A nanobody against the endodeoxyribonuclease RusA

The surface that concerned us was mainly one helical face of bacterial RusA, where exposed aromatic and aliphatic side chains lay among polar and acidic ones. A nanobody of 117 residues covered it with its CDR loops and part of its framework.

The target sequence was: MSMIDMIELTMPWPPRVLLPNVKSHWAVKARAVKQYREACYFQALEQGARGWTEDGLISFHLVFYPPDKRVRDDDGMISAFKHGRDGIADALKINDHRFRTTFDIAPTKGGMVKVVMRGIDA

The starting nanobody was: QVQLQESGGGLVEAGGSLRLSCLGSGLISSFLRVGWFRQAPGKEREFVASIRISDGSTNYADSVKGRFTISRDNAKNTVYLQMSSLKPEDTAVYYCAGLRPDGSAVWGQGTQVTVSS

This is the structural model for those sequences.
Amino acid sequence: MSMIDMIELTMPWPPRVLLPNVKSHWAVKARAVKQYREACYFQALEQGARGWTEDGLISFHLVFYPPDKRVRDDDGMISAFKHGRDGIADALKINDHRFRTTFDIAPTKGGMVKVVMRGIDA
Amino acid sequence: QVQLQESGGGLVEAGGSLRLSCLGSGLISSFLRVGWFRQAPGKEREFVASIRISDGSTNYADSVKGRFTISRDNAKNTVYLQMSSLKPEDTAVYYCAGLRPDGSAVWGQGTQVTVSS
Repeated sequence: MSMIDMIELTMPWPPRVLLPNVKSHWAVKARAVKQYREACYFQALEQGARGWTEDGLISFHLVFYPPDKRVRDDDGMISAFKHGRDGIADALKINDHRFRTTFDIAPTKGGMVKVVMRGIDA
Repeated sequence: QVQLQESGGGLVEAGGSLRLSCLGSGLISSFLRVGWFRQAPGKEREFVASIRISDGSTNYADSVKGRFTISRDNAKNTVYLQMSSLKPEDTAVYYCAGLRPDGSAVWGQGTQVTVSS
């Protein structure tokens, strides 16, 4: 049995422009993608996301805490967060092919995404 | 566009001290947090310390607690990292970075710190 540590991260809520059904100029969306990825990179490092050395699959569990009571498409939230996942992957220097994503949606609580990562034994 | 510039790096003997400065071309009060990160050759960049600009609250990596102190001087538009009891494993390029309210991050170009044994 592996003694793999868990990494818990709190990431900012994705900008609205990253939602797939929000129309925007391509340059605006590209800038938002870059900015969100960089913000998640900064915050992952700040929260100690470093030193993931095991090979194998990684459980990548998301808990969305919406910023308001607006009804949201869960596929849209996951899609928008992909760019934050890229930032986390940058911080850990790991390939995102290793992630096996699951998710849950919590009651509204100020707009954030909690990320729980854990190695998966074969 | 705001830019960050690190200074104060250099060569220092183990047990010594060094103070790094992070100067903003624009107001550092515009950031939510400013942090110091470091990267040794062949290793991943790692967190060292951060400070929330609004209230001065700080956060440190375990490896530097008790040895490093982050602070800010809004009048001089500067964030400092006071490093003491330096060890060879502290050798790295040190980067400062600022996180803005809009979610964007600004990274400096880095300053080399070398701790000889």

Residues were numbered sequentially along each chain, with no antibody scheme. At the outset, binder F37, A97, L99 and W107 gathered around target F42, while binder F37, R45 and F47 lay against target L45. Target E46 formed a salt bridge with binder R33 and a hydrogen bond with binder S50. In CDR3, binder S104 and A105 rested on target Q35 and E38, respectively.

All the structures and effects described here came from computation, and none from experiment. In each round a script mutated the best design so far, which we called the template, and only an improvement replaced it. Mutations always refer to the binder.

Round 1. Swapped into the template, G35->D in CDR1 and N59->S in CDR2 were predicted to impair binding severely. Binder G35 had only grazed target F42, and binder N59 target E46. The variant had no reliable docked arrangement, so we could not read its new contacts. An aspartate may have been unwelcome beside an aromatic ring and another carboxylate, but the mutations were not separated.

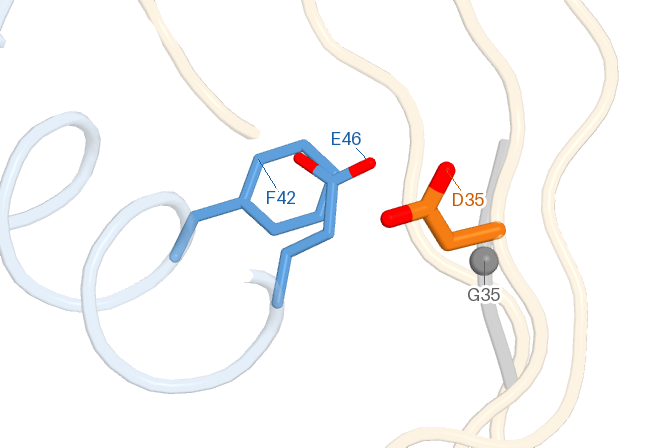
G35->D near target F42 and E46, with the old side chain gray, the new one orange and the target's residues blue. Here and below, any dashes link polar atoms that lie close in one sampled model; the discussion ignores those that don't recur across predictions.

Round 2. With R33->V in CDR1 and L99->R in CDR3, the binder was expected to underperform the template. Binder V33 leaned on target F42, but the salt bridge to target E46 was gone. Binder R99 kept the leucine's contact with target F42, left A39 and hydrogen-bonded to Q43. Losing the charge pair was a plausible cost, though either mutation could have been responsible.

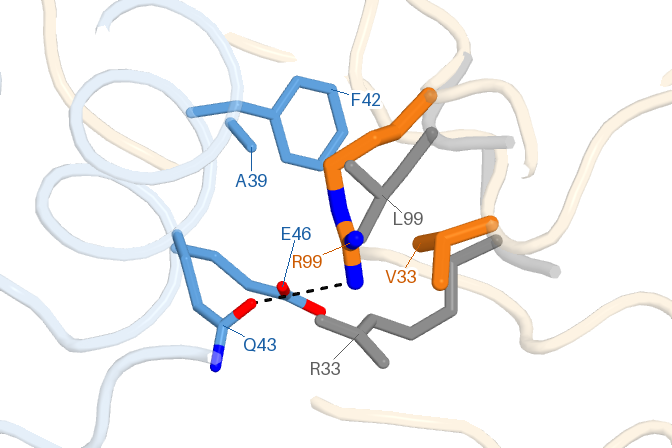
L99->R and R33->V, with target A39, F42, Q43 and E46.

Round 3. The variant carrying S50->Y, G98->L and S104->H showed much poorer predicted binding. In the template, binder S50 hydrogen-bonded to target E46, binder G98 skimmed target F42, and binder S104 lay on target Q35. All these small residues became bulky at once, and the complex could no longer be modelled with confidence. Crowding was a reasonable guess.

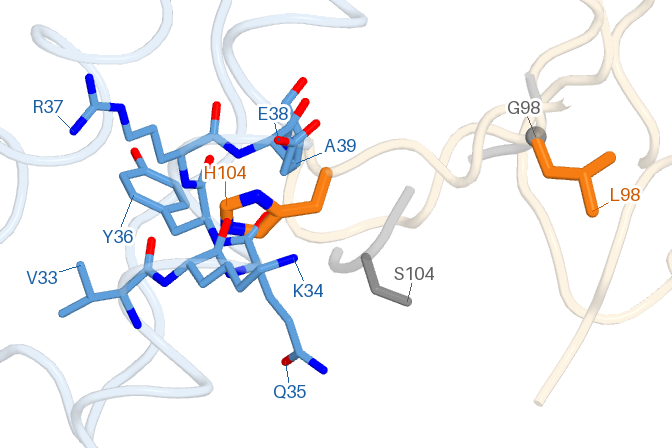
S104->H and G98->L overlaid on the template's pose, along target V33 to A39.

Round 4. Introducing R33->D, G103->M and S104->M sharply weakened predicted binding. The aspartate put a negative charge where binder R33 had paired with target E46. The methionines enlarged a CDR3 turn that lay against target Q35 and just reached A39. No dependable pose emerged, and repulsion, bulk or both could have been the cause.

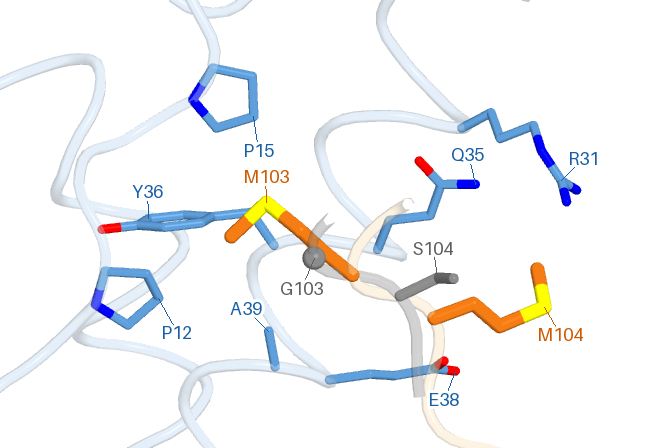
G103->M and S104->M, with target residues including P15, Q35 and A39.

Round 5. With G35->Q alone, the binder was expected to fall far behind the template. The glycine had made only glancing contact with target F42, and the glutamine variant found no convincing placement. This time we could assign the loss to a single mutation. Perhaps the longer side chain lacked room as this template sat on the helix.

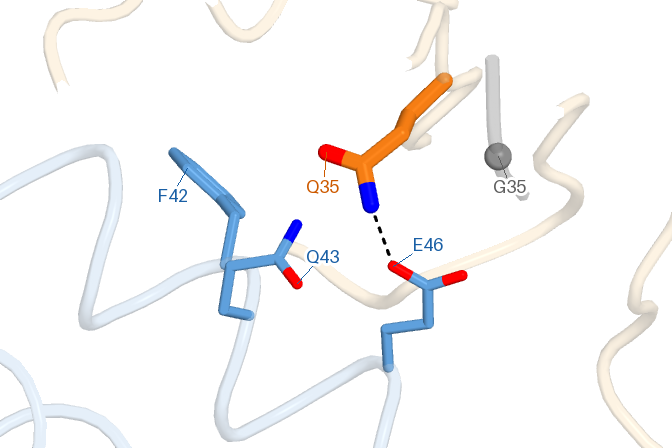
G35->Q, with target F42, Q43 and E46.

Round 6. The variant with L32->N in CDR1 and I53->L and D55->S in CDR2 showed essentially unchanged predicted binding. None of these positions had a lasting contact with the target before or after, which probably explained their tolerance. Binder R33 picked up a hydrogen bond to target Q43 without a clear benefit, and we kept the template.

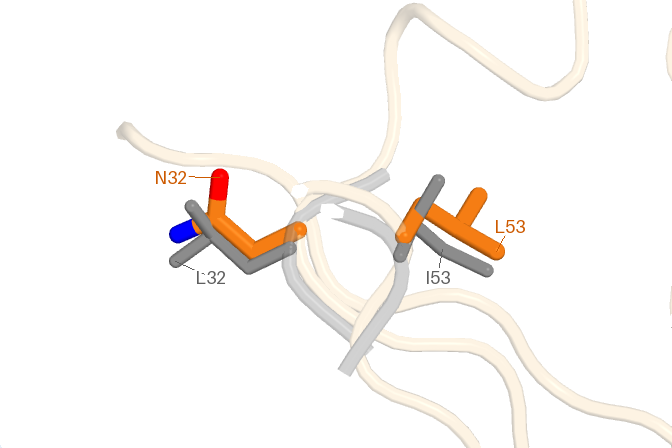
L32->N and I53->L, with no target residue close enough to be drawn.

Round 7. Placed in the template, R33->W, S50->T and G103->N were predicted to damage binding badly. Binder R33 and S50 had both held target E46. Tryptophan could not supply the positive charge, and threonine kept the hydroxyl but added a branch. Asparagine also replaced a flexible glycine near target Q35 and A39. Without a trustworthy pose, we could not apportion the loss.

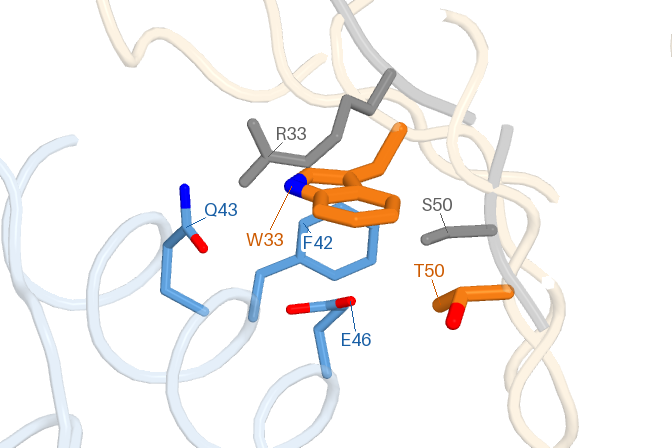
R33->W and S50->T, with target F42, Q43 and E46.

Round 8. As long as G35->K was included, the binder was expected to trail the template by a wide margin. On paper, a lysine near target E46 offered a salt bridge, where the glycine had merely brushed target F42. Yet the variant could not be docked reliably. A complementary charge apparently did not make up for a poor fit in this template.

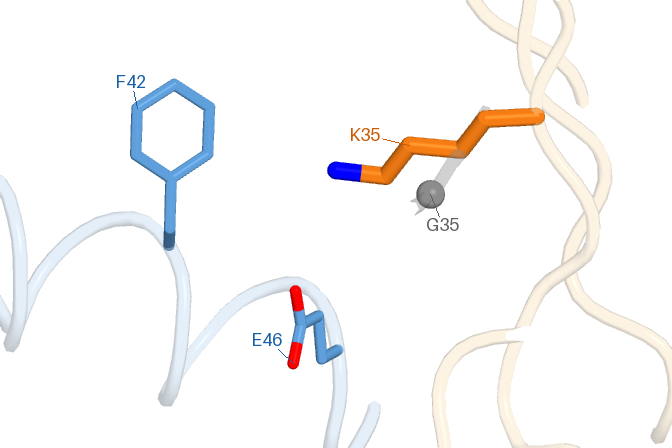
G35->K, with target F42 and E46.

Round 9. The G35->S and G98->Y variant showed far weaker computed binding. Both glycines had sat at the edge of target F42, and their replacements left the pose uncertain. Serine was a small addition and tyrosine a large one. We could suspect that they disturbed the fit around the target's ring, but could not blame either alone.

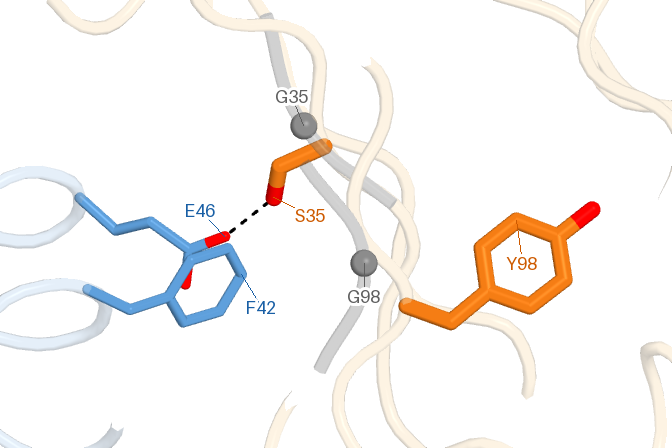
G35->S and G98->Y, with target F42 and E46.

Round 10. Swapped into CDR3, L99->A and S104->P cut predicted binding heavily. Binder L99 had spanned target A39, F42 and Q43, a reach that alanine lacked. Proline removed a hydroxyl and constrained the backbone where binder S104 met target Q35. No credible complex resulted, perhaps through lost packing or a reshaped loop.

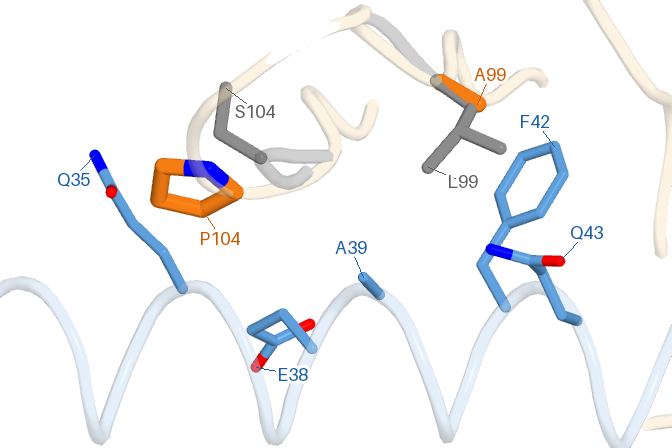
L99->A and S104->P overlaid on the template's pose, with target Q35, E38, A39, F42 and Q43.

Round 11. With L99->D, the binder was expected to outbind the template. The aspartate stayed against target F42, gave up A39, and turned the packing on Q43 into a hydrogen bond. Elsewhere, binder R33 reached target F42, binder N59 hydrogen-bonded to target E46, and binder A105 settled on target A39. Arginine had made similar contacts at position 99 in round 2, alongside R33->V, so the gain may have owed as much to these neighbouring adjustments as to the bond itself. This variant became the template.

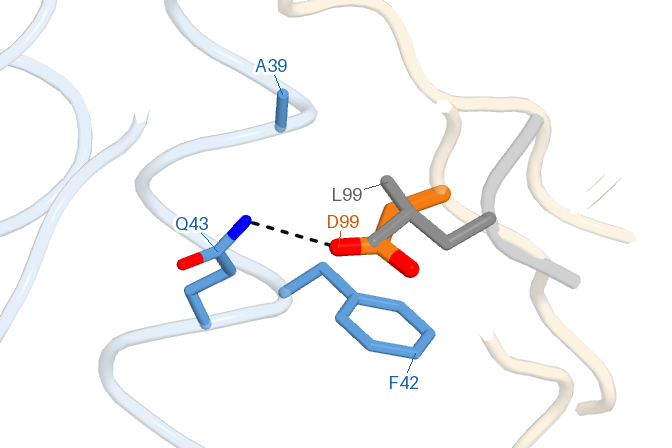
L99->D, with target A39, F42 and Q43.

Round 12. The D99->V and D102->Y variant showed better predicted binding. Binder V99 kept the contact with target F42, a natural partner for a nonpolar side chain, but lost the bond to Q43. Binder Y102 only skirted target P15, as the aspartate had. Binder R33 shifted its packing from target F42 to E46, and binder N59 lost its hydrogen bond. These contacts did not readily explain the gain, but both mutations were carried forward.

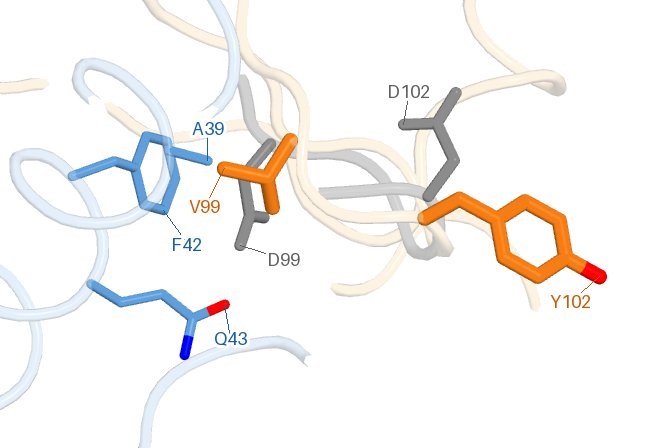
D99->V and D102->Y, with target A39, F42 and Q43.

Round 13. Swapped into this newer template, G35->Q was predicted to impair binding severely. The glycine had still been just within reach of target F42, and the glutamine again left us without a reliable pose. A CDR3 bearing V99 and Y102 seemed no better at accommodating it than the original loop.

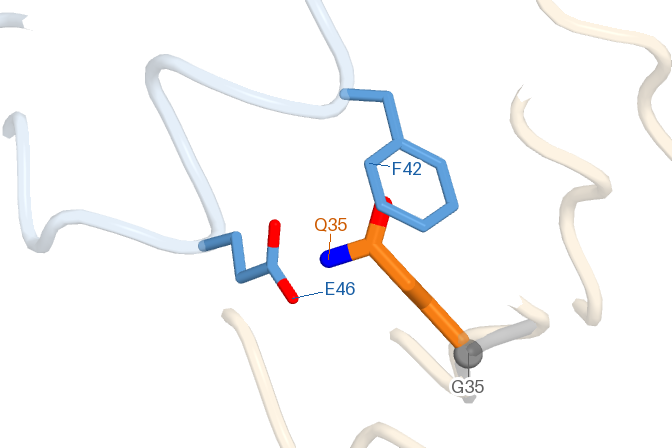
G35->Q overlaid on the template's pose, with target F42 and E46.

Round 14. With G35->Q, V99->L and Y102->P together, the binder was expected to outperform the template. Binder Q35 now hydrogen-bonded to the backbone of target F42 and to Q43 and E46, as suited an amide that could both donate and accept. CDR3 engaged a target loop: binder L99 moved from target F42 to P12, binder P102 lay against target P15, and binder G103 made a backbone-to-backbone hydrogen bond with target W13. Binder R45 traded packing on target Y41 and L45 for a hydrogen bond to Y41. Binder N59 regained its bond to target E46, while binder R33 lost its packing there but kept the salt bridge. This sequence differed from the round 5 variant only in having proline instead of aspartate at 102, so we inferred that the proline shaped CDR3 in a way that let the glutamine fit. It became the template.

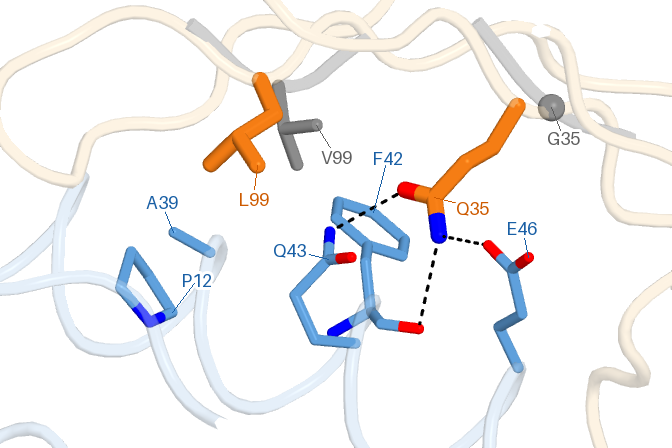
V99->L and G35->Q, with target P12, A39, F42, Q43 and E46.

Round 15. The variant with R33->Y, S50->T and L99->G showed much poorer predicted binding. The mutations removed the charge paired with target E46, altered the serine bonded to that same glutamate, and deleted the side chain resting on target P12. The model settled on no firm arrangement, and any of these changes might have contributed.

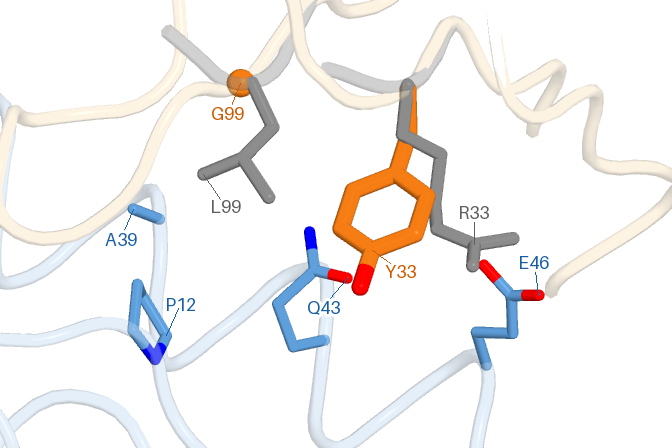
R33->Y and L99->G overlaid on the template's pose, with target P12, A39, Q43 and E46.

Round 16. Introducing Q35->G and P102->S greatly reduced predicted binding. The glutamine's hydrogen bonds vanished, leaving a glycine that scarcely met target F42, and binder S102 did not hold target P15. Binder L99 left target P12, and binder R45 and N59 lost their bonds to target Y41 and E46. Binder R45 and F47 returned to target L45, and binder R33 again packed against target E46. The interface seemed to have slipped back toward its starting arrangement, consistent with the glutamine and proline working together.

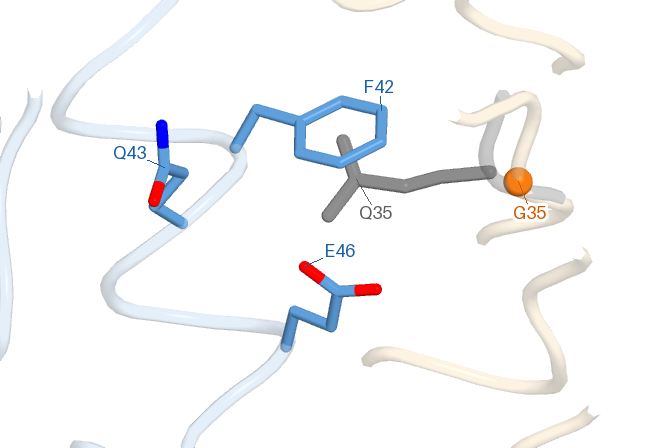
Q35->G, with target F42, Q43 and E46.

Round 17. As long as G103->K was included, the binder was expected to lag far behind the template. Binder G103 had bonded through its backbone to that of target W13, and with lysine no secure pose was found. The close approach probably needed glycine's small size or its freedom of backbone angles.

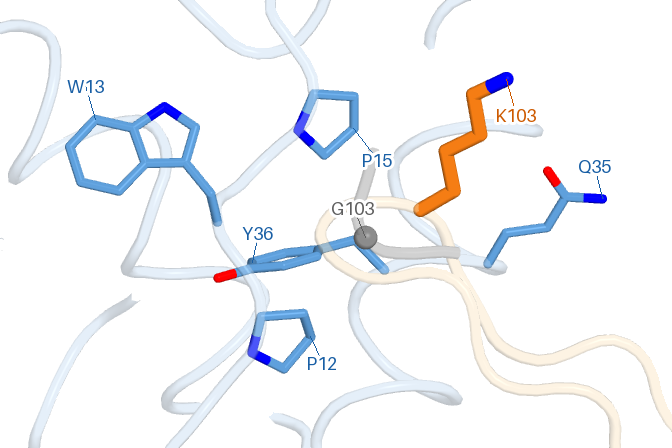
G103->K overlaid on the template's pose, with target P12, W13, P15, Q35 and Y36.

Round 18. The R33->A and L99->M variant showed far weaker predicted binding, and its placement was unresolved. Alanine could not replace the salt bridge to target E46, whereas methionine was a fairly conservative substitute for the leucine on target P12. That made the arginine the likelier loss, although it was never mutated alone.

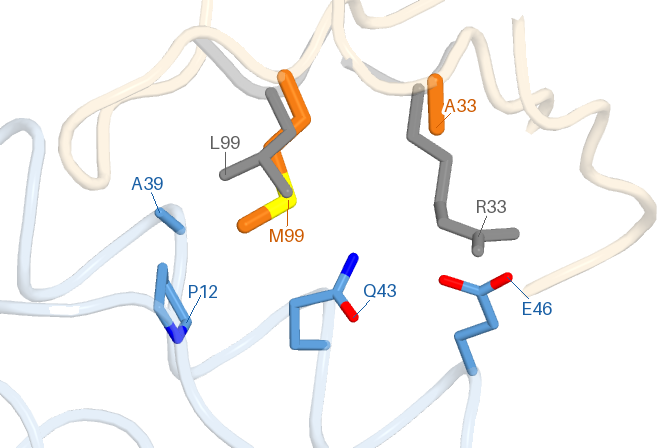
L99->M and R33->A, with target P12, A39, Q43 and E46.

Round 19. Swapped into the template, S104->T left predicted binding about the same. The threonine rested on target Q35 just as the serine had. Its extra methyl group apparently neither clashed nor added anything useful, and the serine stayed.

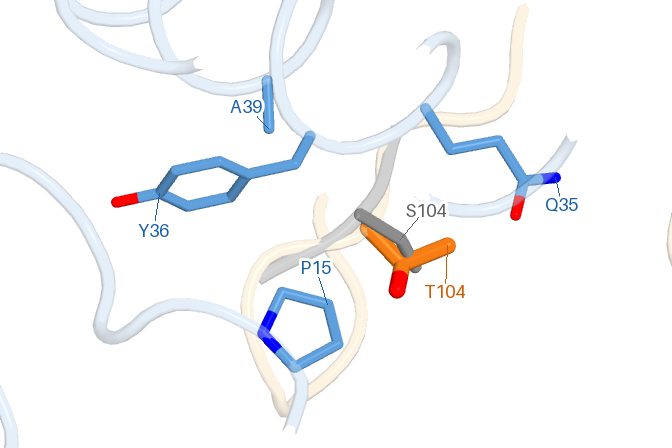
S104->T, with target P15, Q35, Y36 and A39.

The best design overall was the one from round 14, with a confidently modelled interface and far better predicted binding than the start. Since position 99 had returned to leucine, its only net mutations were G35->Q and D102->P.

Its sequence was: QVQLQESGGGLVEAGGSLRLSCLGSGLISSFLRVQWFRQAPGKEREFVASIRISDGSTNYADSVKGRFTISRDNAKNTVYLQMSSLKPEDTAVYYCAGLRPPGSAVWGQGTQVTVSS

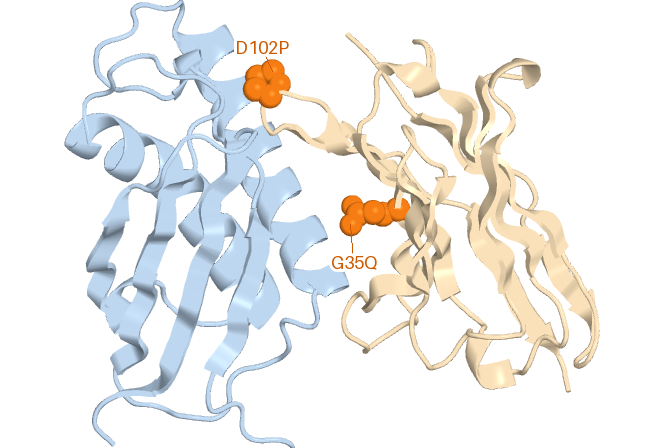
The whole final complex, with the target pale blue, the binder pale orange and the side chains that differ from the start as orange spheres.

So what did this target want? The predictions favored a nonpolar and aromatic cover for target F42, supplied by binder F37, A97, A105 and W107, with W107 also hydrogen-bonding to target E38. Around target E46 they favored a positive charge at binder 33 and hydrogen-bonding side chains at 35, 50 and 59. Glutamine at 35 helped only in the company of proline at 102.

At the target loop, they favored leucine at binder 99 against P12, proline at 102 against P15, and glycine at 103 against the backbone of W13. Position 99 had also accepted aspartate and valine in earlier templates, while serine or threonine served at 104 against target Q35.

They argued against enlarging binder G103, or filling position 35 without the matching CDR3. Replacing binder R33 or S50 and adding bulk at 98 also looked risky, though those mutations were only seen in combinations. Above all, the predictions favored a CDR1 and a CDR3 that fitted the helix and the neighbouring loop together.